# Fitting a Minibinder to an Archaeal NAD⁺ Synthetase

A surface that mixes exposed hydrocarbon with charged groups poses a chemical problem: a binder must cover the nonpolar parts without stripping water from polar groups it cannot pair. Here that surface belongs to an archaeal NH₃-dependent NAD⁺ synthetase, and its partner is a helical minibinder of 73 residues. All structures and binding effects described are computed predictions, not laboratory measurements.

Target sequence: MRKLDYDQITMRIQDWIREYVANADAEGVVVGLSGGIDSAVISTLCVNAIGKEHVVGLGLPCLSLHQDLNDGKLVADQLGIEFIVFDLSSVYEEFLKITSDQIDSNIIAKANIKARLRMLTNYFVCQSKGKFIVGGTGNRTELAIGYFTKYGDLGIIDEFLH

Starting binder: SMVRRIAEKLGIPEEEVQDAKDELEREFGRPLTEEEERVLALAMFDIKLLERNGIDTPEMREKVMNSARRFMQ

This is the structural model for those sequences.
Amino acid sequence: MRKLDYDQITMRIQDWIREYVANADAEGVVVGLSGGIDSAVISTLCVNAIGKEHVVGLGLPCLSLHQDLNDGKLVADQLGIEFIVFDLSSVYEEFLKITSDQIDSNIIAKANIKARLRMLTNYFVCQSKGKFIVGGTGNRTELAIGYFTKYGDLGIIDEFLH
Amino acid sequence: SMVRRIAEKLGIPEEEVQDAKDELEREFGRPLTEEEERVLALAMFDIKLLERNGIDTPEMREKVMNSARRFMQ
Repeated sequence: MRKLDYDQITMRIQDWIREYVANADAEGVVVGLSGGIDSAVISTLCVNAIGKEHVVGLGLPCLSLHQDLNDGKLVADQLGIEFIVFDLSSVYEEFLKITSDQIDSNIIAKANIKARLRMLTNYFVCQSKGKFIVGGTGNRTELAIGYFTKYGDLGIIDEFLH
Repeated sequence: SMVRRIAEKLGIPEEEVQDAKDELEREFGRPLTEEEERVLALAMFDIKLLERNGIDTPEMREKVMNSARRFMQ
């Protein structure tokens, strides 16, 4: 059984990213920088794979803590990538205002709309900048990296520990 | 042991992995399971990746550990 170390595992992930972007004929990757760890890991791996000039970070506050936006900016600054901020709060509030007379809502539905507004913005930016793809950890992102670093669809976790 | 394997594969001091494991075990009041040790391995990998790329604040390290805790419970 082949043993993998840190350098080999990171190179394999970054090679996979590079090949995915090339096969998609993409110019780069857009990553939402939420201030969370998953976005920091994904953006770092993307920068190492395809270069900082091909990664764009988005700050997408939607009635969110200032600290989350600040943390996202810190990551972007450290990686040297472009960072663009779109405050989605007024859009979200208007959506709720329009729908509130006809539909009673709940915490889960409201949270899901925030996620969808952020995803909508990601795709809009990708298409506006040319042939960019959305990076992230979700099932609905074009470049879903979290499986490699947390639970590995390719079995990297088993190789890493064994 | 798993601690030794993680430390060797990451190229970090064994005591750094052991200290993280001990902290979690004190918090949980029990030993980590094998699956939880795998989650710890992922956390230590993420910490090293970010640190080597200049993202090495205590706040970011704590965010990685908090994320790992959610997968252990």

Mutated residues always belong to the binder. Each mutant is built from and compared with the working design, the best so far. Mutations come in pairs, so neither alone can take the credit or blame.

## Helix 3 and its flanks

The first mutant has alanine in place of Leu10 (helix 1) and aspartate in place of Arg38 (helix 3). Predicted affinity is far lower. Leu10 normally rests on target Tyr6 and Phe160, and Arg38 on target Leu161. The mutant cannot be placed reliably, perhaps because shorter side chains leave these residues uncovered.

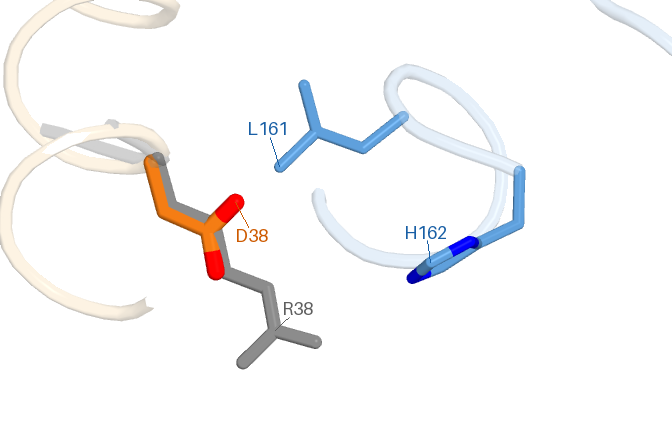
Aspartate in place of Arg38, overlaid on the earlier pose near target Leu161 and His162, with the old side chain gray, the new orange and target residues blue. Dashes in these pictures mark polar contacts in a single prediction; the text counts only contacts that most of the models share.

Leucine in place of Arg52 (helix 3), with aspartate in place of Gly54 (the following loop), comes out far behind in the prediction. The arginine's salt bridge to target Asp7 is forfeited, and a flexible glycine grazing target Gln78 becomes charged. No dependable complex emerges.

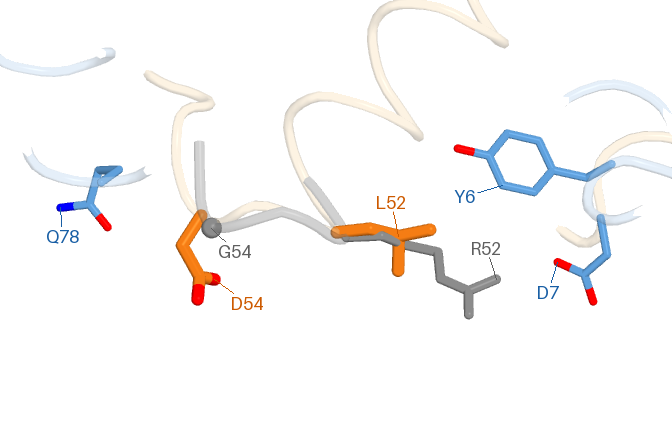
Leucine in place of Arg52 and aspartate in place of Gly54, with target Tyr6, Asp7 and Gln78.

Phenylalanine in place of Leu10 and proline in place of Leu49 are predicted to be strongly deleterious. The binding geometry is uncertain, but proline lacks an amide hydrogen and probably distorts helix 3 where Leu49 meets target Thr44 and Leu45.

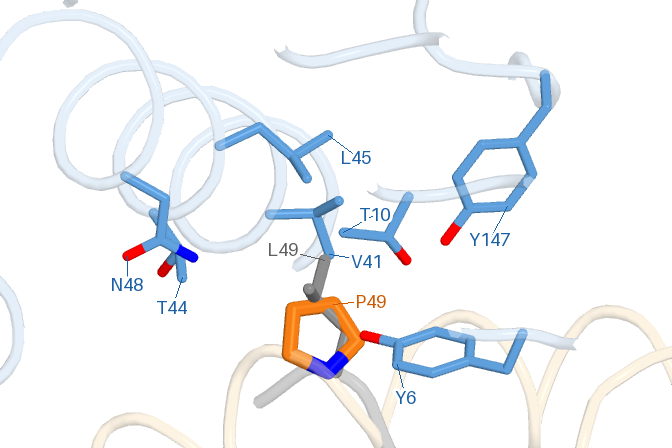
Proline in place of Leu49, near target Val41, Thr44 and Leu45.

Leucine in place of Ile6 (helix 1) and tyrosine in place of Leu42 (helix 3) are expected to hurt. Position 6 loses a marginal contact with target Leu161, while position 42 trades target Lys150 and Ile157 for Leu154. The binder shifts, possibly to accommodate the ring. Its Lys9 gains a salt bridge to target Asp158 but leaves target Tyr6 and Phe160.

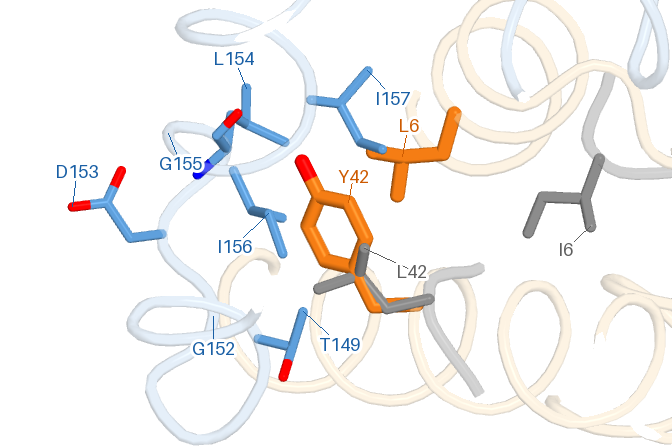
Tyrosine in place of Leu42 and leucine in place of Ile6, with target Leu154 and Ile157.

With methionine in place of Ala41 and leucine in place of Phe45, both on helix 3, predicted affinity is lower. Methionine adds a contact with target Ile157, but leucine reaches only target Tyr6 and Ile9, whereas phenylalanine also covers Thr10 and Ile13. This patch appears to suit a broad ring.

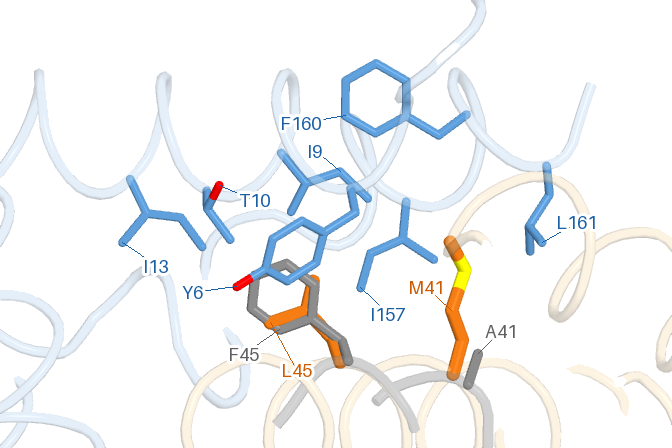
Leucine in place of Phe45 and methionine in place of Ala41, among target Tyr6, Ile9, Ile13 and Ile157.

Leucine in place of Lys48 (helix 3) and tyrosine in place of Lys63 (helix 4) put the binder far behind in the prediction. Lys48 ordinarily lies against target Tyr6, while Lys63 bonds to the backbone of target Gly35 and pairs with Asp71. Neutral tyrosine cannot replace that salt bridge, which may be why no clear binding mode is found.

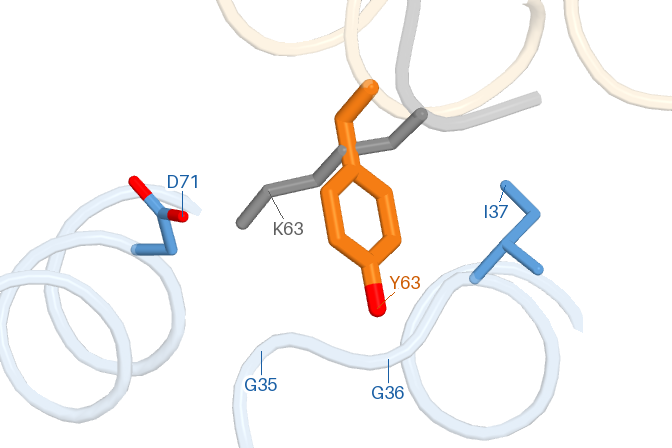
Tyrosine in place of Lys63, beside target Gly35, Ile37 and Asp71.

Phenylalanine in place of Leu42, with isoleucine in place of Arg52, is predicted to be deleterious. The ring contacts target Tyr147, Tyr151 and Ile157, and isoleucine meets target Tyr6. This packing apparently fails to repay the lost salt bridge to target Asp7.

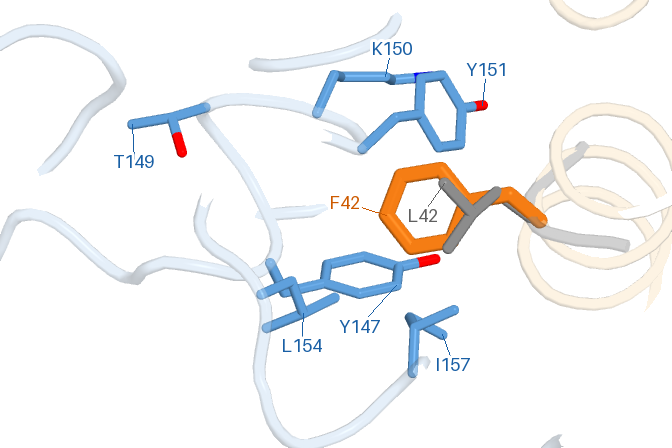
Phenylalanine in place of Leu42, among target Tyr147, Tyr151 and Ile157.

Serine in place of Leu49 and valine in place of Leu50 are expected to hurt greatly. Together these helix 3 leucines cover target Ile37, Ala40, Val41, Thr44 and Leu45. Smaller replacements, one polar, would probably underfill this largely oily surface, although the mutant's placement is unresolved.

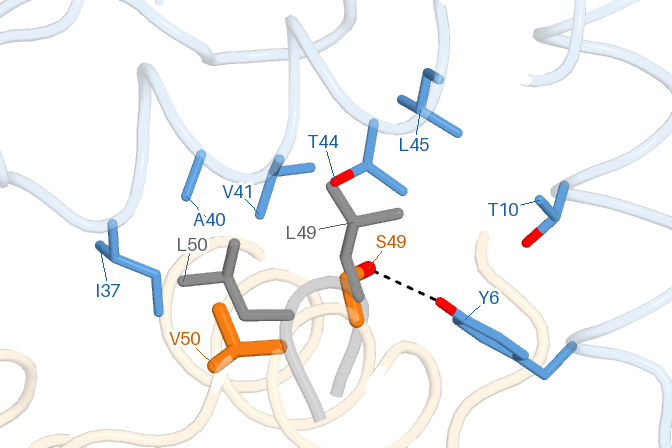
Serine in place of Leu49 and valine in place of Leu50, with target Ile37, Val41, Thr44 and Leu45.

## The charged rim

The next mutant carries arginine in place of Lys9 (helix 1) and arginine in place of Glu59 (the loop before helix 4). Predicted affinity is higher, and it becomes the working design. Arg9 retains contact with target Tyr6 and Phe160 and exchanges a hydrogen bond to the backbone of target Leu4 for bonds to those of Glu159 and Phe160. Its several hydrogen-bond donors may offset lying against the like-charged target Lys3. Arg59 forms a salt bridge with target Asp71, where glutamate had no steady partner.

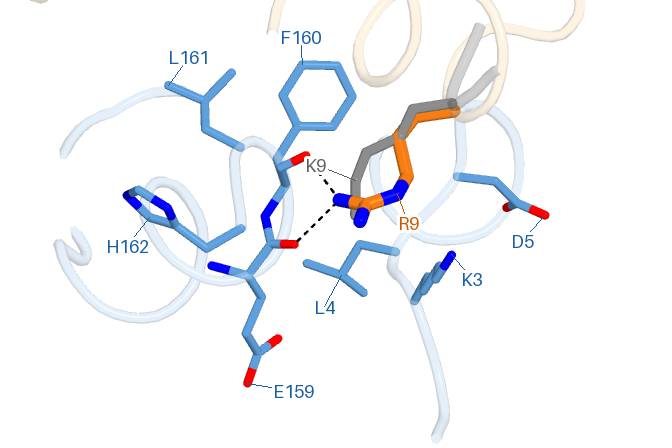
Arginine in place of Lys9, near target Lys3, Leu4, Glu159 and Phe160.

Lysine in place of Arg38 and proline in place of Gly54 are predicted to be severely deleterious. Lysine preserves the charge at the position facing target Leu161, whereas proline restricts the loop backbone. Loop strain is plausible, but there is no trustworthy complex to inspect.

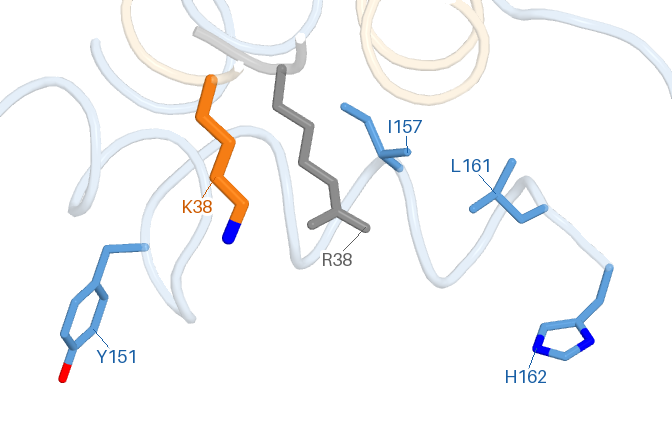
Lysine in place of Arg38, near target Ile157 and Leu161.

Isoleucine in place of both Arg38 and Arg52 comes out behind in the prediction. The replacements still touch target Leu161 and Tyr6, respectively, but the salt bridge to target Asp7 disappears and binder Met60 leaves target Ile37. Hydrocarbon alone seems an incomplete substitute for these arginines.

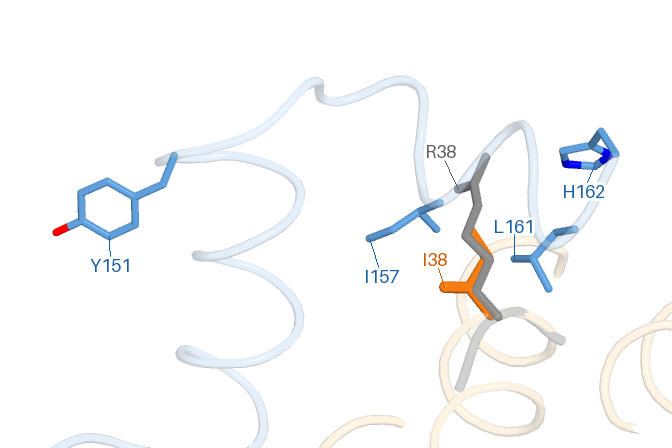
Isoleucine in place of Arg38, with target Tyr151, Ile157 and Leu161.

## Around the target's aromatic residues

With isoleucine in place of both Leu42 and Lys48, predicted affinity is much lower. Position 42 extends from target Tyr151 to Leu154 and Ile157, and position 48 keeps target Tyr6, so local contacts do not explain the result. The cost may lie in helix 1, where Arg9 and Leu10 lose their interactions with that same tyrosine.

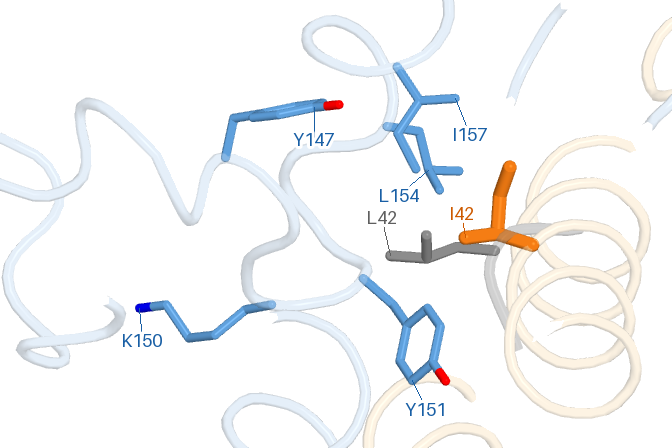
Isoleucine in place of Leu42, among target Tyr151, Leu154 and Ile157.

Valine in place of Leu10 and lysine in place of Val64 (helix 4) are expected to hurt badly. The shorter valine keeps target Phe160 but loses Tyr6. Lys64 retains target Ile37 and gains a salt bridge to Asp38, yet binder Asp46 now sits near that same carboxylate. Lost packing and repulsion may outweigh the new pairing.

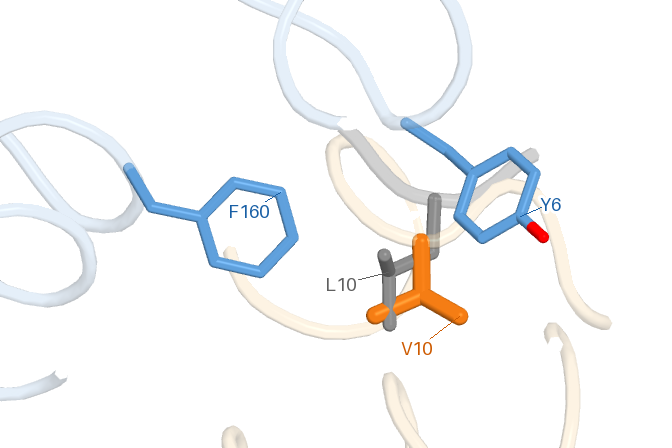
Valine in place of Leu10, with target Tyr6 and Phe160.

A mutant with tyrosine in place of Leu42 and phenylalanine in place of Arg52 falls behind in the prediction. Position 42 swaps target Tyr151 for Ile157. Phe52 only brushes target Tyr6 and cannot pair with Asp7, so the rings seem to add little useful contact.

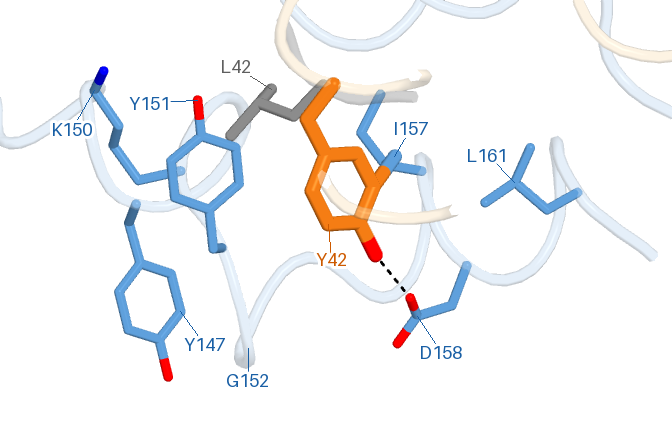
Tyrosine in place of Leu42, near target Tyr147, Tyr151 and Ile157.

Valine in place of Leu42 and tyrosine in place of Phe45 are predicted to be beneficial, and both enter the working design. Val42 leaves target Tyr151 to nestle against Tyr147, Phe148 and Ile157. Tyr45 keeps a ring on target Tyr6, Ile9 and Thr10, trades Lys150 for Ile13 and adds a hydrogen bond to Thr10. Nearby, binder Arg38 pairs with target Asp158, and binder Asp46 hydrogen-bonds to target Tyr147, suggesting that helix 3 seats better.

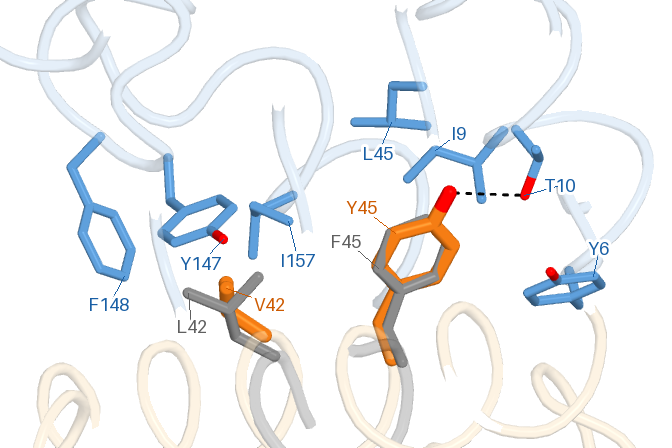
Tyrosine in place of Phe45 and valine in place of Leu42, with target Thr10, Tyr147, Phe148 and Ile157.

Isoleucine in place of Leu49, with leucine in place of Asp56 in the loop, gives far lower predicted affinity. Leu56 loses aspartate's backbone hydrogen bond to target Gln78. Ile49 adds contacts with target Tyr6 and Val41, but binder Tyr45 no longer packs against target Thr10 and Ile13, nor binder Val42 against target Tyr147. Branching near the backbone at position 49 may unsettle these neighbors.

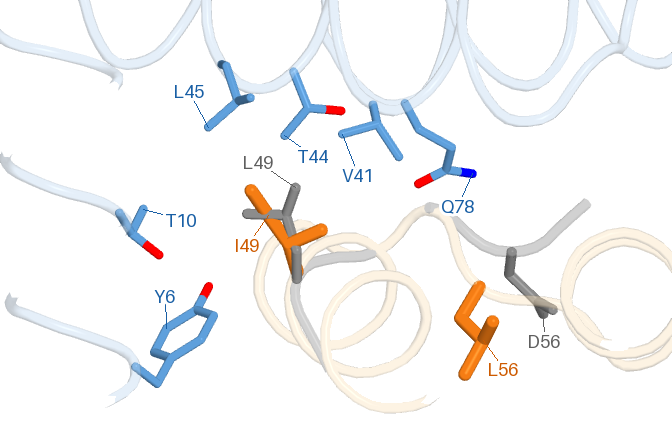
Isoleucine in place of Leu49 and leucine in place of Asp56, with target Tyr6, Val41, Leu45 and Gln78.

## The whole interface

The best design has arginine in place of Lys9 and Glu59, valine in place of Leu42 and tyrosine in place of Phe45. It comes out far ahead of the start in the prediction, with a confidently modelled interface.

Final binder: SMVRRIAERLGIPEEEVQDAKDELEREFGRPLTEEEERVLAVAMYDIKLLERNGIDTPRMREKVMNSARRFMQ

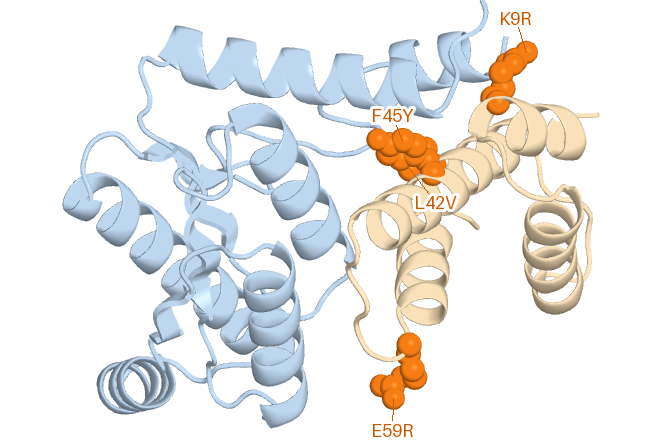
The final complex, with the target pale blue, the binder pale orange and side chains that differ from the start as orange spheres.

The predictions favor a nonpolar center on binder helix 3: compact Val42 together with Tyr45, whose ring packs while its hydroxyl can hydrogen-bond, followed by leucines at 49 and 50. On helix 1, Leu10 spans target Tyr6 and Phe160.

Around this center they favor long, positive side chains: Arg9 for the target's C-terminal backbone, Arg38 for target Asp158, Lys63 for target Asp71, and Lys48 and Arg52 against target Tyr6. The salt bridges of binder Arg52 and Arg59 do not persist in the final model, so their importance is less certain.

Judging from paired mutations, the changes to avoid in the binder are rings at 42, smaller side chains at 10, 45 or 50, hydrophobic replacements for the positive rim, and disturbance of Leu49 or the loop residues Gly54 and Asp56. Added contacts offer little predicted benefit when neighboring ones are lost.